Interviewer: What chemical problem does this site on phosphoheptose isomerase pose?

Designer: It mixes aromatic rings with charged side chains. A binder has to cover the nonpolar surface without stranding charges away from water. All binding outcomes here are estimates from computed structures, and none has been measured.

Interviewer: The target sequence is MQINTYNNFYNIYFNSSEFNEVFNRAMDLLNETKKIFFIGNGGSNSICSHMMQDFAKIAKFQTYSFSNPSLITCFSNDFGYENAISEWLEIHFDKNDLLVAISSSGNSQNILNAVEKAHAKFGKVITLSGFKEDNNLRYLGNENFFLNIENYGVVECFHQVILHAMLDEYITRVNE

The starting binder, a 68-residue minibinder, is DVEEEIEIVDELLDILEKIVDELMKDIEDDDDGNDDDKKEIIEILVEIYAKLRKKRANLKKRAFKRKR

Structure prediction before any mutation:
């Protein structure tokens, strides 16, 4: 059954000591910022919109996503799709802000260009990718989450689990 | 070896972040606003920082492949 593929990959990954270390360092990045930008394409953009809402409403971060249709069409028409998010970050992203960059393949050019912009502004970056071990996004962030499976459903749900877990952990730590 | 190169790149990234922080603080504290040289240096350091981040990512990929 396909549900076993999800369970098997998640169980191995989330029980690794490497995950625990990366997750805790990602939490440190979250604690050091007030502004979080979530970027991604397609289903990953839906994850970004959802997490933007929850990090703002529940945890009171200042949050942004590139999810409004007029933002997407305006910036893509004027600058090209591959540069749209990068140009948007030029306007809004500042030093020490946090970029959460999601690409299932890790090779989406508009996401890679946005990460480069965040580096140029000395921002902090968390990447979430999957599919192939040697994808271009996999090690570009200060912290990086990667699942080695070429399956959109498994990878996208994996990314959303991580982001929800970070939010839940943040709230737990704030109440301690 | 690759892991030593990663450590060196990480040290360089830390140094660049600190230098840029100091230069930005100096610009903020300067009331006359004549900081063109510092801003130009920051632009150069930003470009170097971005290249080192990309180099680090490639080194991490090479280190992973060697373990296989």
């Amino acid at each position: 059954m396909q549900i076993n593929t999800y369970n098997n990959f998640y169980n191995i990954y989330f029980n690794s000591s490497e995950f625990n270390e990366v997750f805790n360092r990602a939490m440190d990045l979250l604690n050091e910022t007030k502004k979080i930008f979530f970027i991604g394409n397609g289903g990953s953009n839906s994850i970004c919109s959802h997490m933007m809402q929850d990090f703002a409403k529940i945890a009171k971060f200042q949050t942004y996503s590139f999810s409004n249709p007029s933002l997407i069409t305006c910036f893509s028409n004027d600058f090209g799709y591959e540069n749209a998010i990068s140009e948007w970050l030029e306007i809004h992203f500042d030093k020490n802000d946090l970029l959460v960059a999601i690409s299932s393949s890790g090779n989406s050019q508009n996401i890679l260009n946005a990460v480069e912009k965040a580096h140029a502004k000395f921002g902090k970056v968390i990447t979430l990718s999957g599919f192939k071990e040697d994808n271009n996004l996999r090690y570009l962030g200060n912290e990086n989450f990667f699942l080695n499976i070429e399956n959109y459903g498994v990878v996208e749900c994996f990314h959303q689990v991580i982001l929800h877990a970070m939010l839940d952990e943040y709230i737990t730590r704030v109440n301690e | 070896d690759v892991e030593e190169e990663i450590e060196i790149v990480d040290e360089l990234l830390d140094i660049l972040e600190k230098i840029v922080d100091e230069l930005m603080k100096d610009i903020e504290d300067d009331d006359d606003g004549n900081d063109d040289d510092k801003k130009e240096i920051i632009e150069i350091l930003v470009e170097i920082y971005a290249k080192l981040r990309k180099k680090r990512a490639n080194l991490k990929k090479r280190a992973f492949k060697r373990k296989r």

Each trial is compared with the parent, the best design so far. What about K60H, where the binder's second helix lies against the target's Tyr139?

Designer: That replacement is predicted to be harmless. Histidine keeps the tyrosine contact, suggesting that lysine's charge is dispensable. The parent stays.

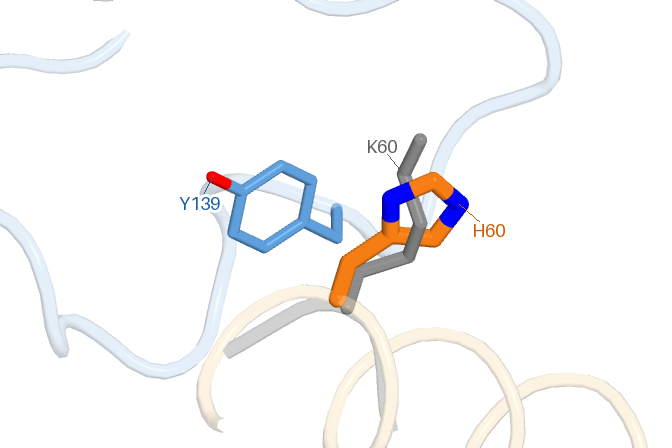
K60H beside the target's Tyr139, with the old side chain gray, the new one orange and target residues blue. Each close-up shows one of several predicted models, with close polar atoms joined by dashes; the discussion ignores those that don't recur across predictions.

Interviewer: The binder's terminal Arg68 forms a salt bridge with the target's Glu133. What does R68K do?

Designer: It too is predicted to be harmless, with no gain to keep. Lysine preserves the bridge and rests against Glu133, so either positive group seems to serve.

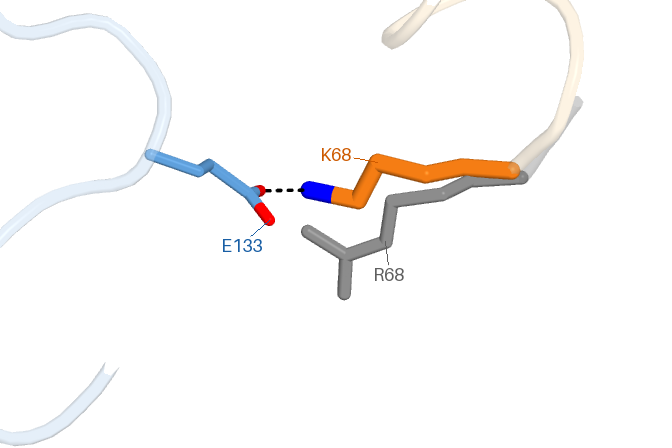
R68K with the target's Glu133.

Interviewer: F64V removes a ring in the binder's second helix that leans on that same glutamate.

Designer: Predicted binding hardly changes, so Phe64 stays. Valine leaves Glu133 and only grazes the target's Arg138 and Tyr139. The ring probably contributes little.

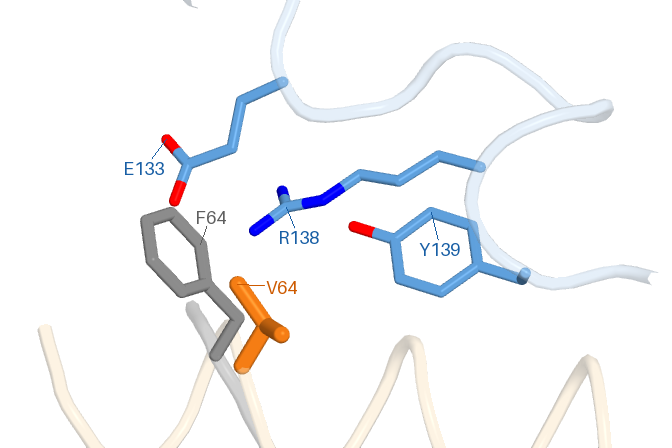
F64V with the target's Glu133, Arg138 and Tyr139.

Interviewer: In the binder's first helix, Asp21 touches and pairs charges with the target's Lys95. And D21S?

Designer: The prediction is harmless, leaving the parent as it is. Serine loses the bridge and scarcely reaches the lysine. Water may compensate for the lost pairing.

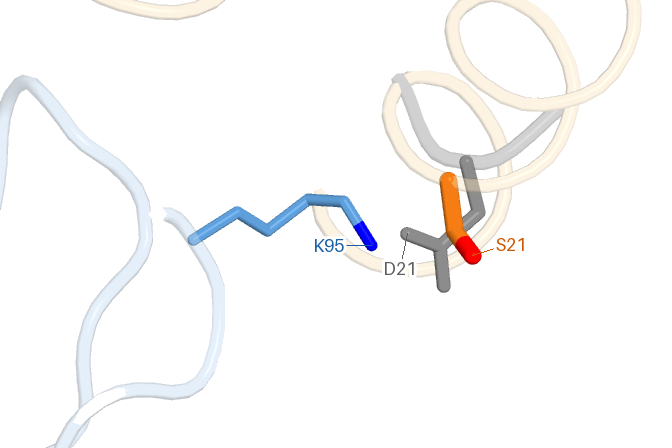
D21S with the target's Lys95.

Interviewer: Ala57, in the binder's second helix, sits against the target's Tyr139 and Leu140. How does A57F fare?

Designer: It is predicted to be harmful and is dropped. No reliable bound arrangement emerges, so crowding by the ring is only a guess.

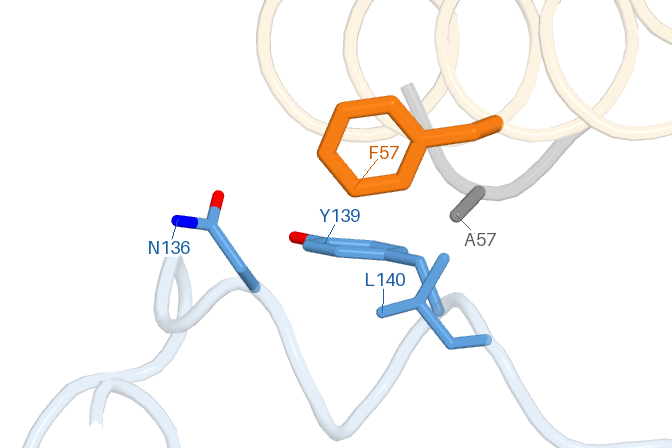
A57F with the target's Asn136, Tyr139 and Leu140.

Interviewer: K60Y swaps the binder's lysine on the target's Tyr139 for another tyrosine.

Designer: This is predicted to be harmless, and Lys60 remains. The contact persists, as with histidine, but a ring apparently offers nothing beyond lysine's hydrocarbon stem.

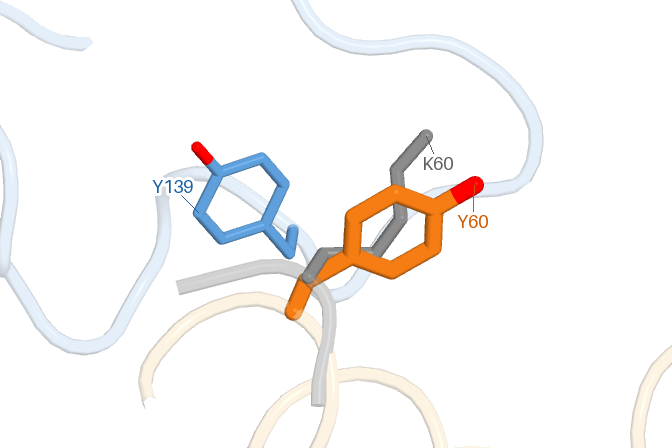
K60Y with the target's Tyr139.

Interviewer: What about A57W, at the binder's alanine facing the target's Tyr139 and Leu140?

Designer: Tryptophan is predicted to be severely harmful and is rejected. Again the complex cannot be modelled with confidence, though both results suggest limited room.

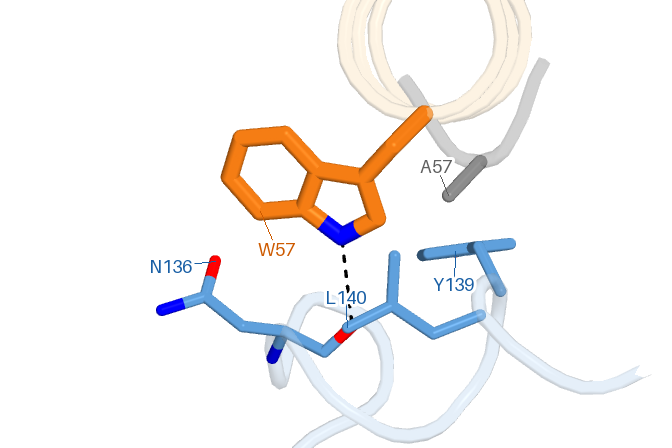
A57W with the target's Asn136, Tyr139 and Leu140.

Interviewer: D21Q replaces the binder's charged partner for the target's Lys95 with an amide.

Designer: The change is predicted to be harmless, and the parent stands. Glutamine touches the lysine without a salt bridge. Like serine, it suggests that this pairing is optional.

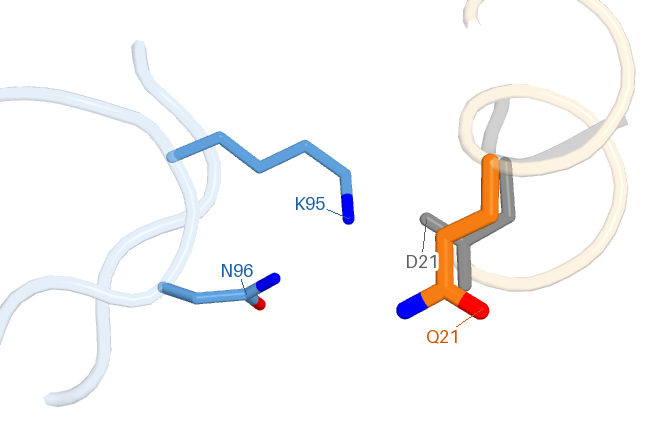
D21Q with the target's Lys95 and Asn96.

Interviewer: Lys61, in the binder's second helix, contacts the target's Asp134 and Tyr139, and hydrogen-bonds to Asn136 and the Asp134 backbone. What happens with K61S?

Designer: It is predicted to be harmless, though not worth keeping. Only the Tyr139 contact survives. Perhaps those hydrogen bonds barely repay the cost of pulling lysine from water.

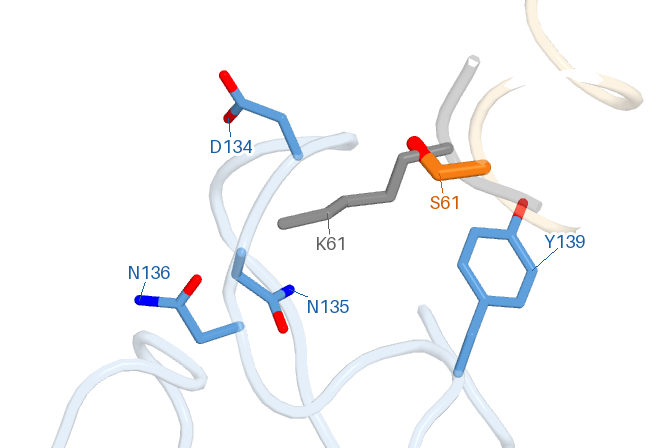
K61S with the target's Asp134, Asn135, Asn136 and Tyr139.

Interviewer: And K61I, replacing that same hydrogen-bonding lysine?

Designer: Isoleucine is predicted to be helpful, giving a new parent. It lies against the target's Asp134 and Tyr139 without the hydrogen bonds. Elsewhere, the binder's Ala50 now meets the target's His119 and Ala120, and the binder's Lys65 settles against Asp134. Nonpolar bulk, which serine lacks, may seat the helix better.

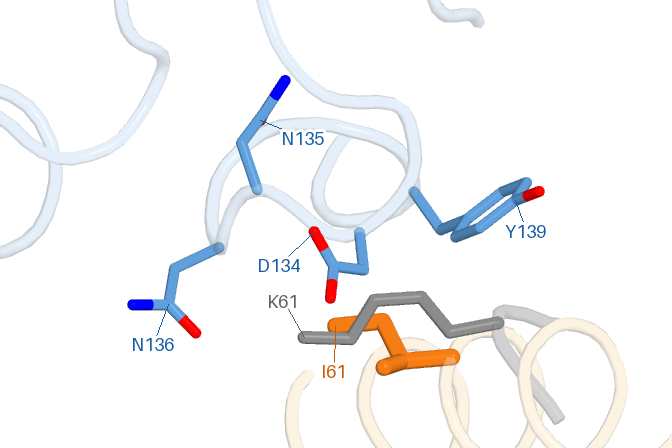
K61I with the target's Asp134, Asn135, Asn136 and Tyr139.

Interviewer: Met24, in the binder's first helix, rests on the target's Lys95. What of M24D?

Designer: Harmless is the prediction, so Met24 is retained. Aspartate keeps the contact and adds a salt bridge, another sign that pairing with this lysine may be worth little.

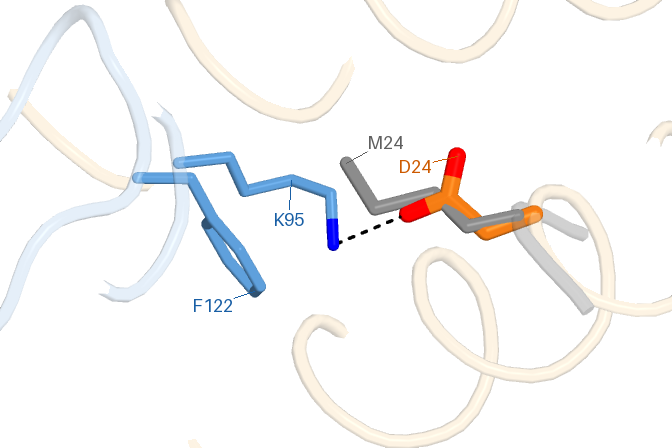
M24D with the target's Lys95 and Phe122.

Interviewer: Nearby, the binder's Val20 touches the target's Phe122. How about V20W?

Designer: That is predicted to be harmful, and valine stays. Tryptophan reaches the target's Lys95 as well as Phe122, and the binder's Phe64 gains the target's Arg138. But the binder's Met24 leaves Lys95, and its Ala50 leaves the target's His119 and Ala120. The large ring may tilt the binder away.

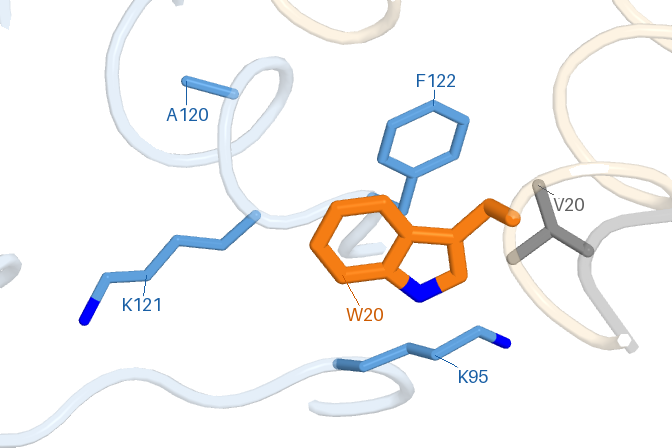
V20W with the target's Lys95, Ala120, Lys121 and Phe122.

Interviewer: A50V enlarges the residue in the binder's second helix that meets the target's His119 and Ala120.

Designer: This replacement is predicted to be helpful and joins Ile61 in the parent. Valine holds those contacts and extends to the target's Glu116, probably filling spare space along the target helix.

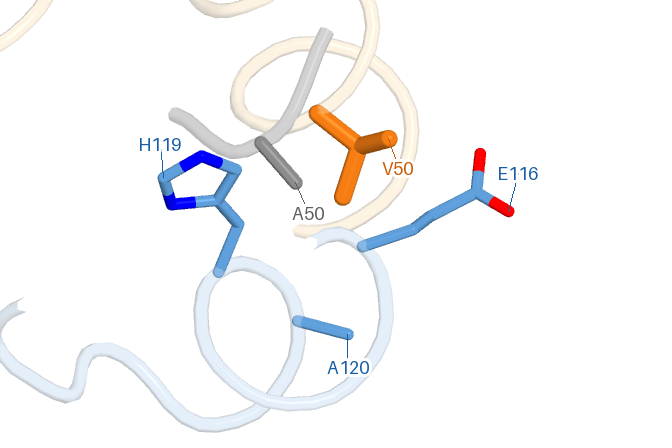
A50V with the target's Glu116, His119 and Ala120.

Interviewer: One turn along, the binder's Arg53 lies against the target's His119. What does R53G do?

Designer: Glycine is predicted to be harmful and is discarded. It merely brushes the target's Leu140. The binder's Val50 also loses His119, and its Met24 loses the target's Lys95. Arginine may brace the interface, and glycine may loosen the helix as well.

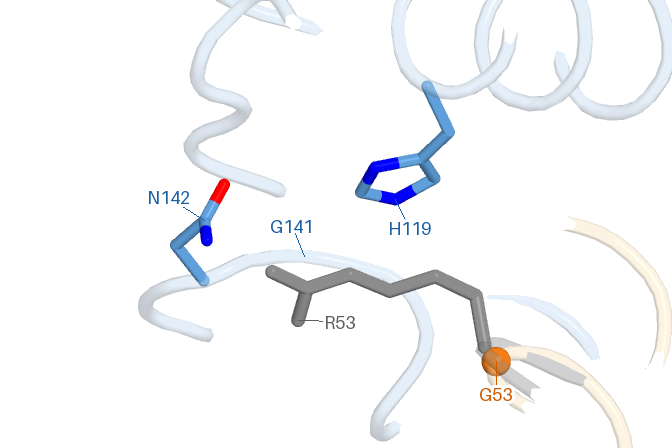
R53G with the target's His119, Gly141 and Asn142.

Interviewer: V46A trims the binder's second helix where it contacts the target's Ala120 and Phe122.

Designer: The trim is predicted to be helpful and is carried forward. Alanine keeps both contacts. The binder's Val20 gains the target's Lys95, while its Glu17 slips off Phe122. A smaller side chain may allow a closer fit, although the contacts alone don't establish that.

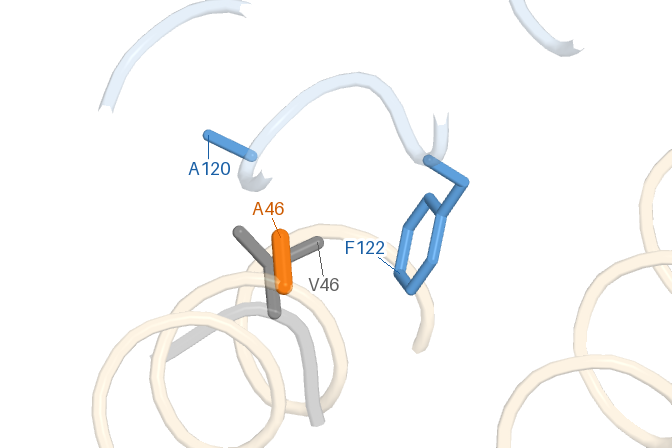
V46A with the target's Ala120 and Phe122.

Interviewer: On this parent, the binder's Ala57 still faces the target's Tyr139 and Leu140. What does A57W do now?

Designer: It is predicted to be harmful, so alanine remains. This time tryptophan is placed against the target's Asn136, Tyr139 and Leu140, hydrogen-bonding to the Asn135 and Asn136 backbones. The binder's Lys65 loses its close contact with the target's Asp134. Accommodating the ring probably costs more than its new contacts return.

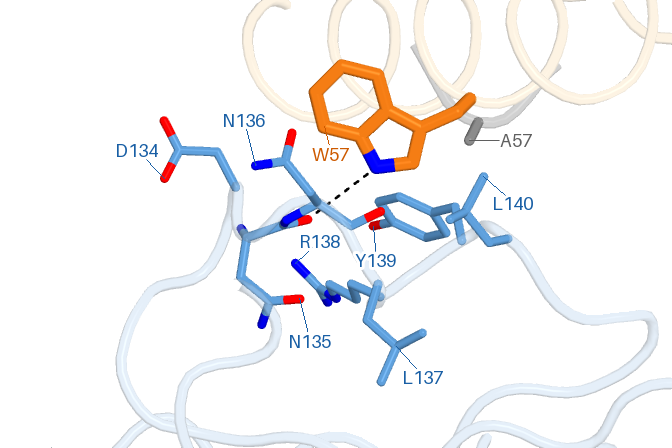
A57W with the target's loop from Asp134 through Leu140.

Interviewer: Which design is best overall?

Designer: The one combining K61I, A50V and V46A. It is predicted to bind far better than the start, with a confidently modelled interface. Its sequence is DVEEEIEIVDELLDILEKIVDELMKDIEDDDDGNDDDKKEIIEILAEIYVKLRKKRANLKIRAFKRKR

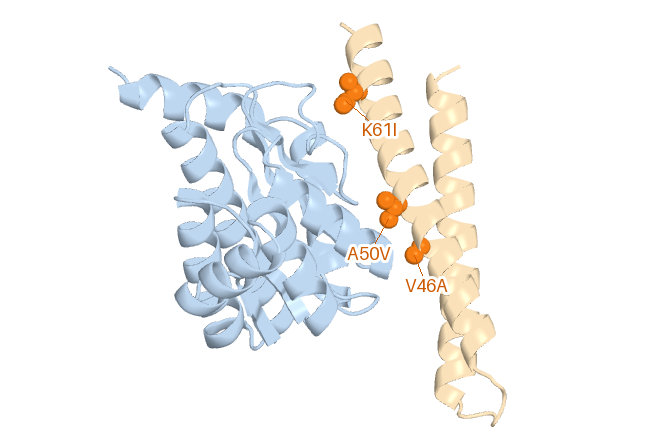
The final complex, with the target pale blue, the binder pale orange and side chains differing from the start as orange spheres.

Interviewer: So what does this target want from a binder?

Designer: The predictions favor closely fitted nonpolar side chains on the binder's second helix. Alanine at 46 and valine at 50 suit the target's patch of Glu116, His119, Ala120 and Phe122, flanked by the binder's Val20, Arg53 and Tyr49, the last untested. Against the target's Tyr139 loop, they favor alanine at 57 and isoleucine at 61.

Binder positions 21, 24, 60, 64 and 68 tolerate the replacements tried, and salt bridges to the target's Lys95 seem to matter little. The predictions argue against large rings at binder positions 20 and 57, and against glycine at 53.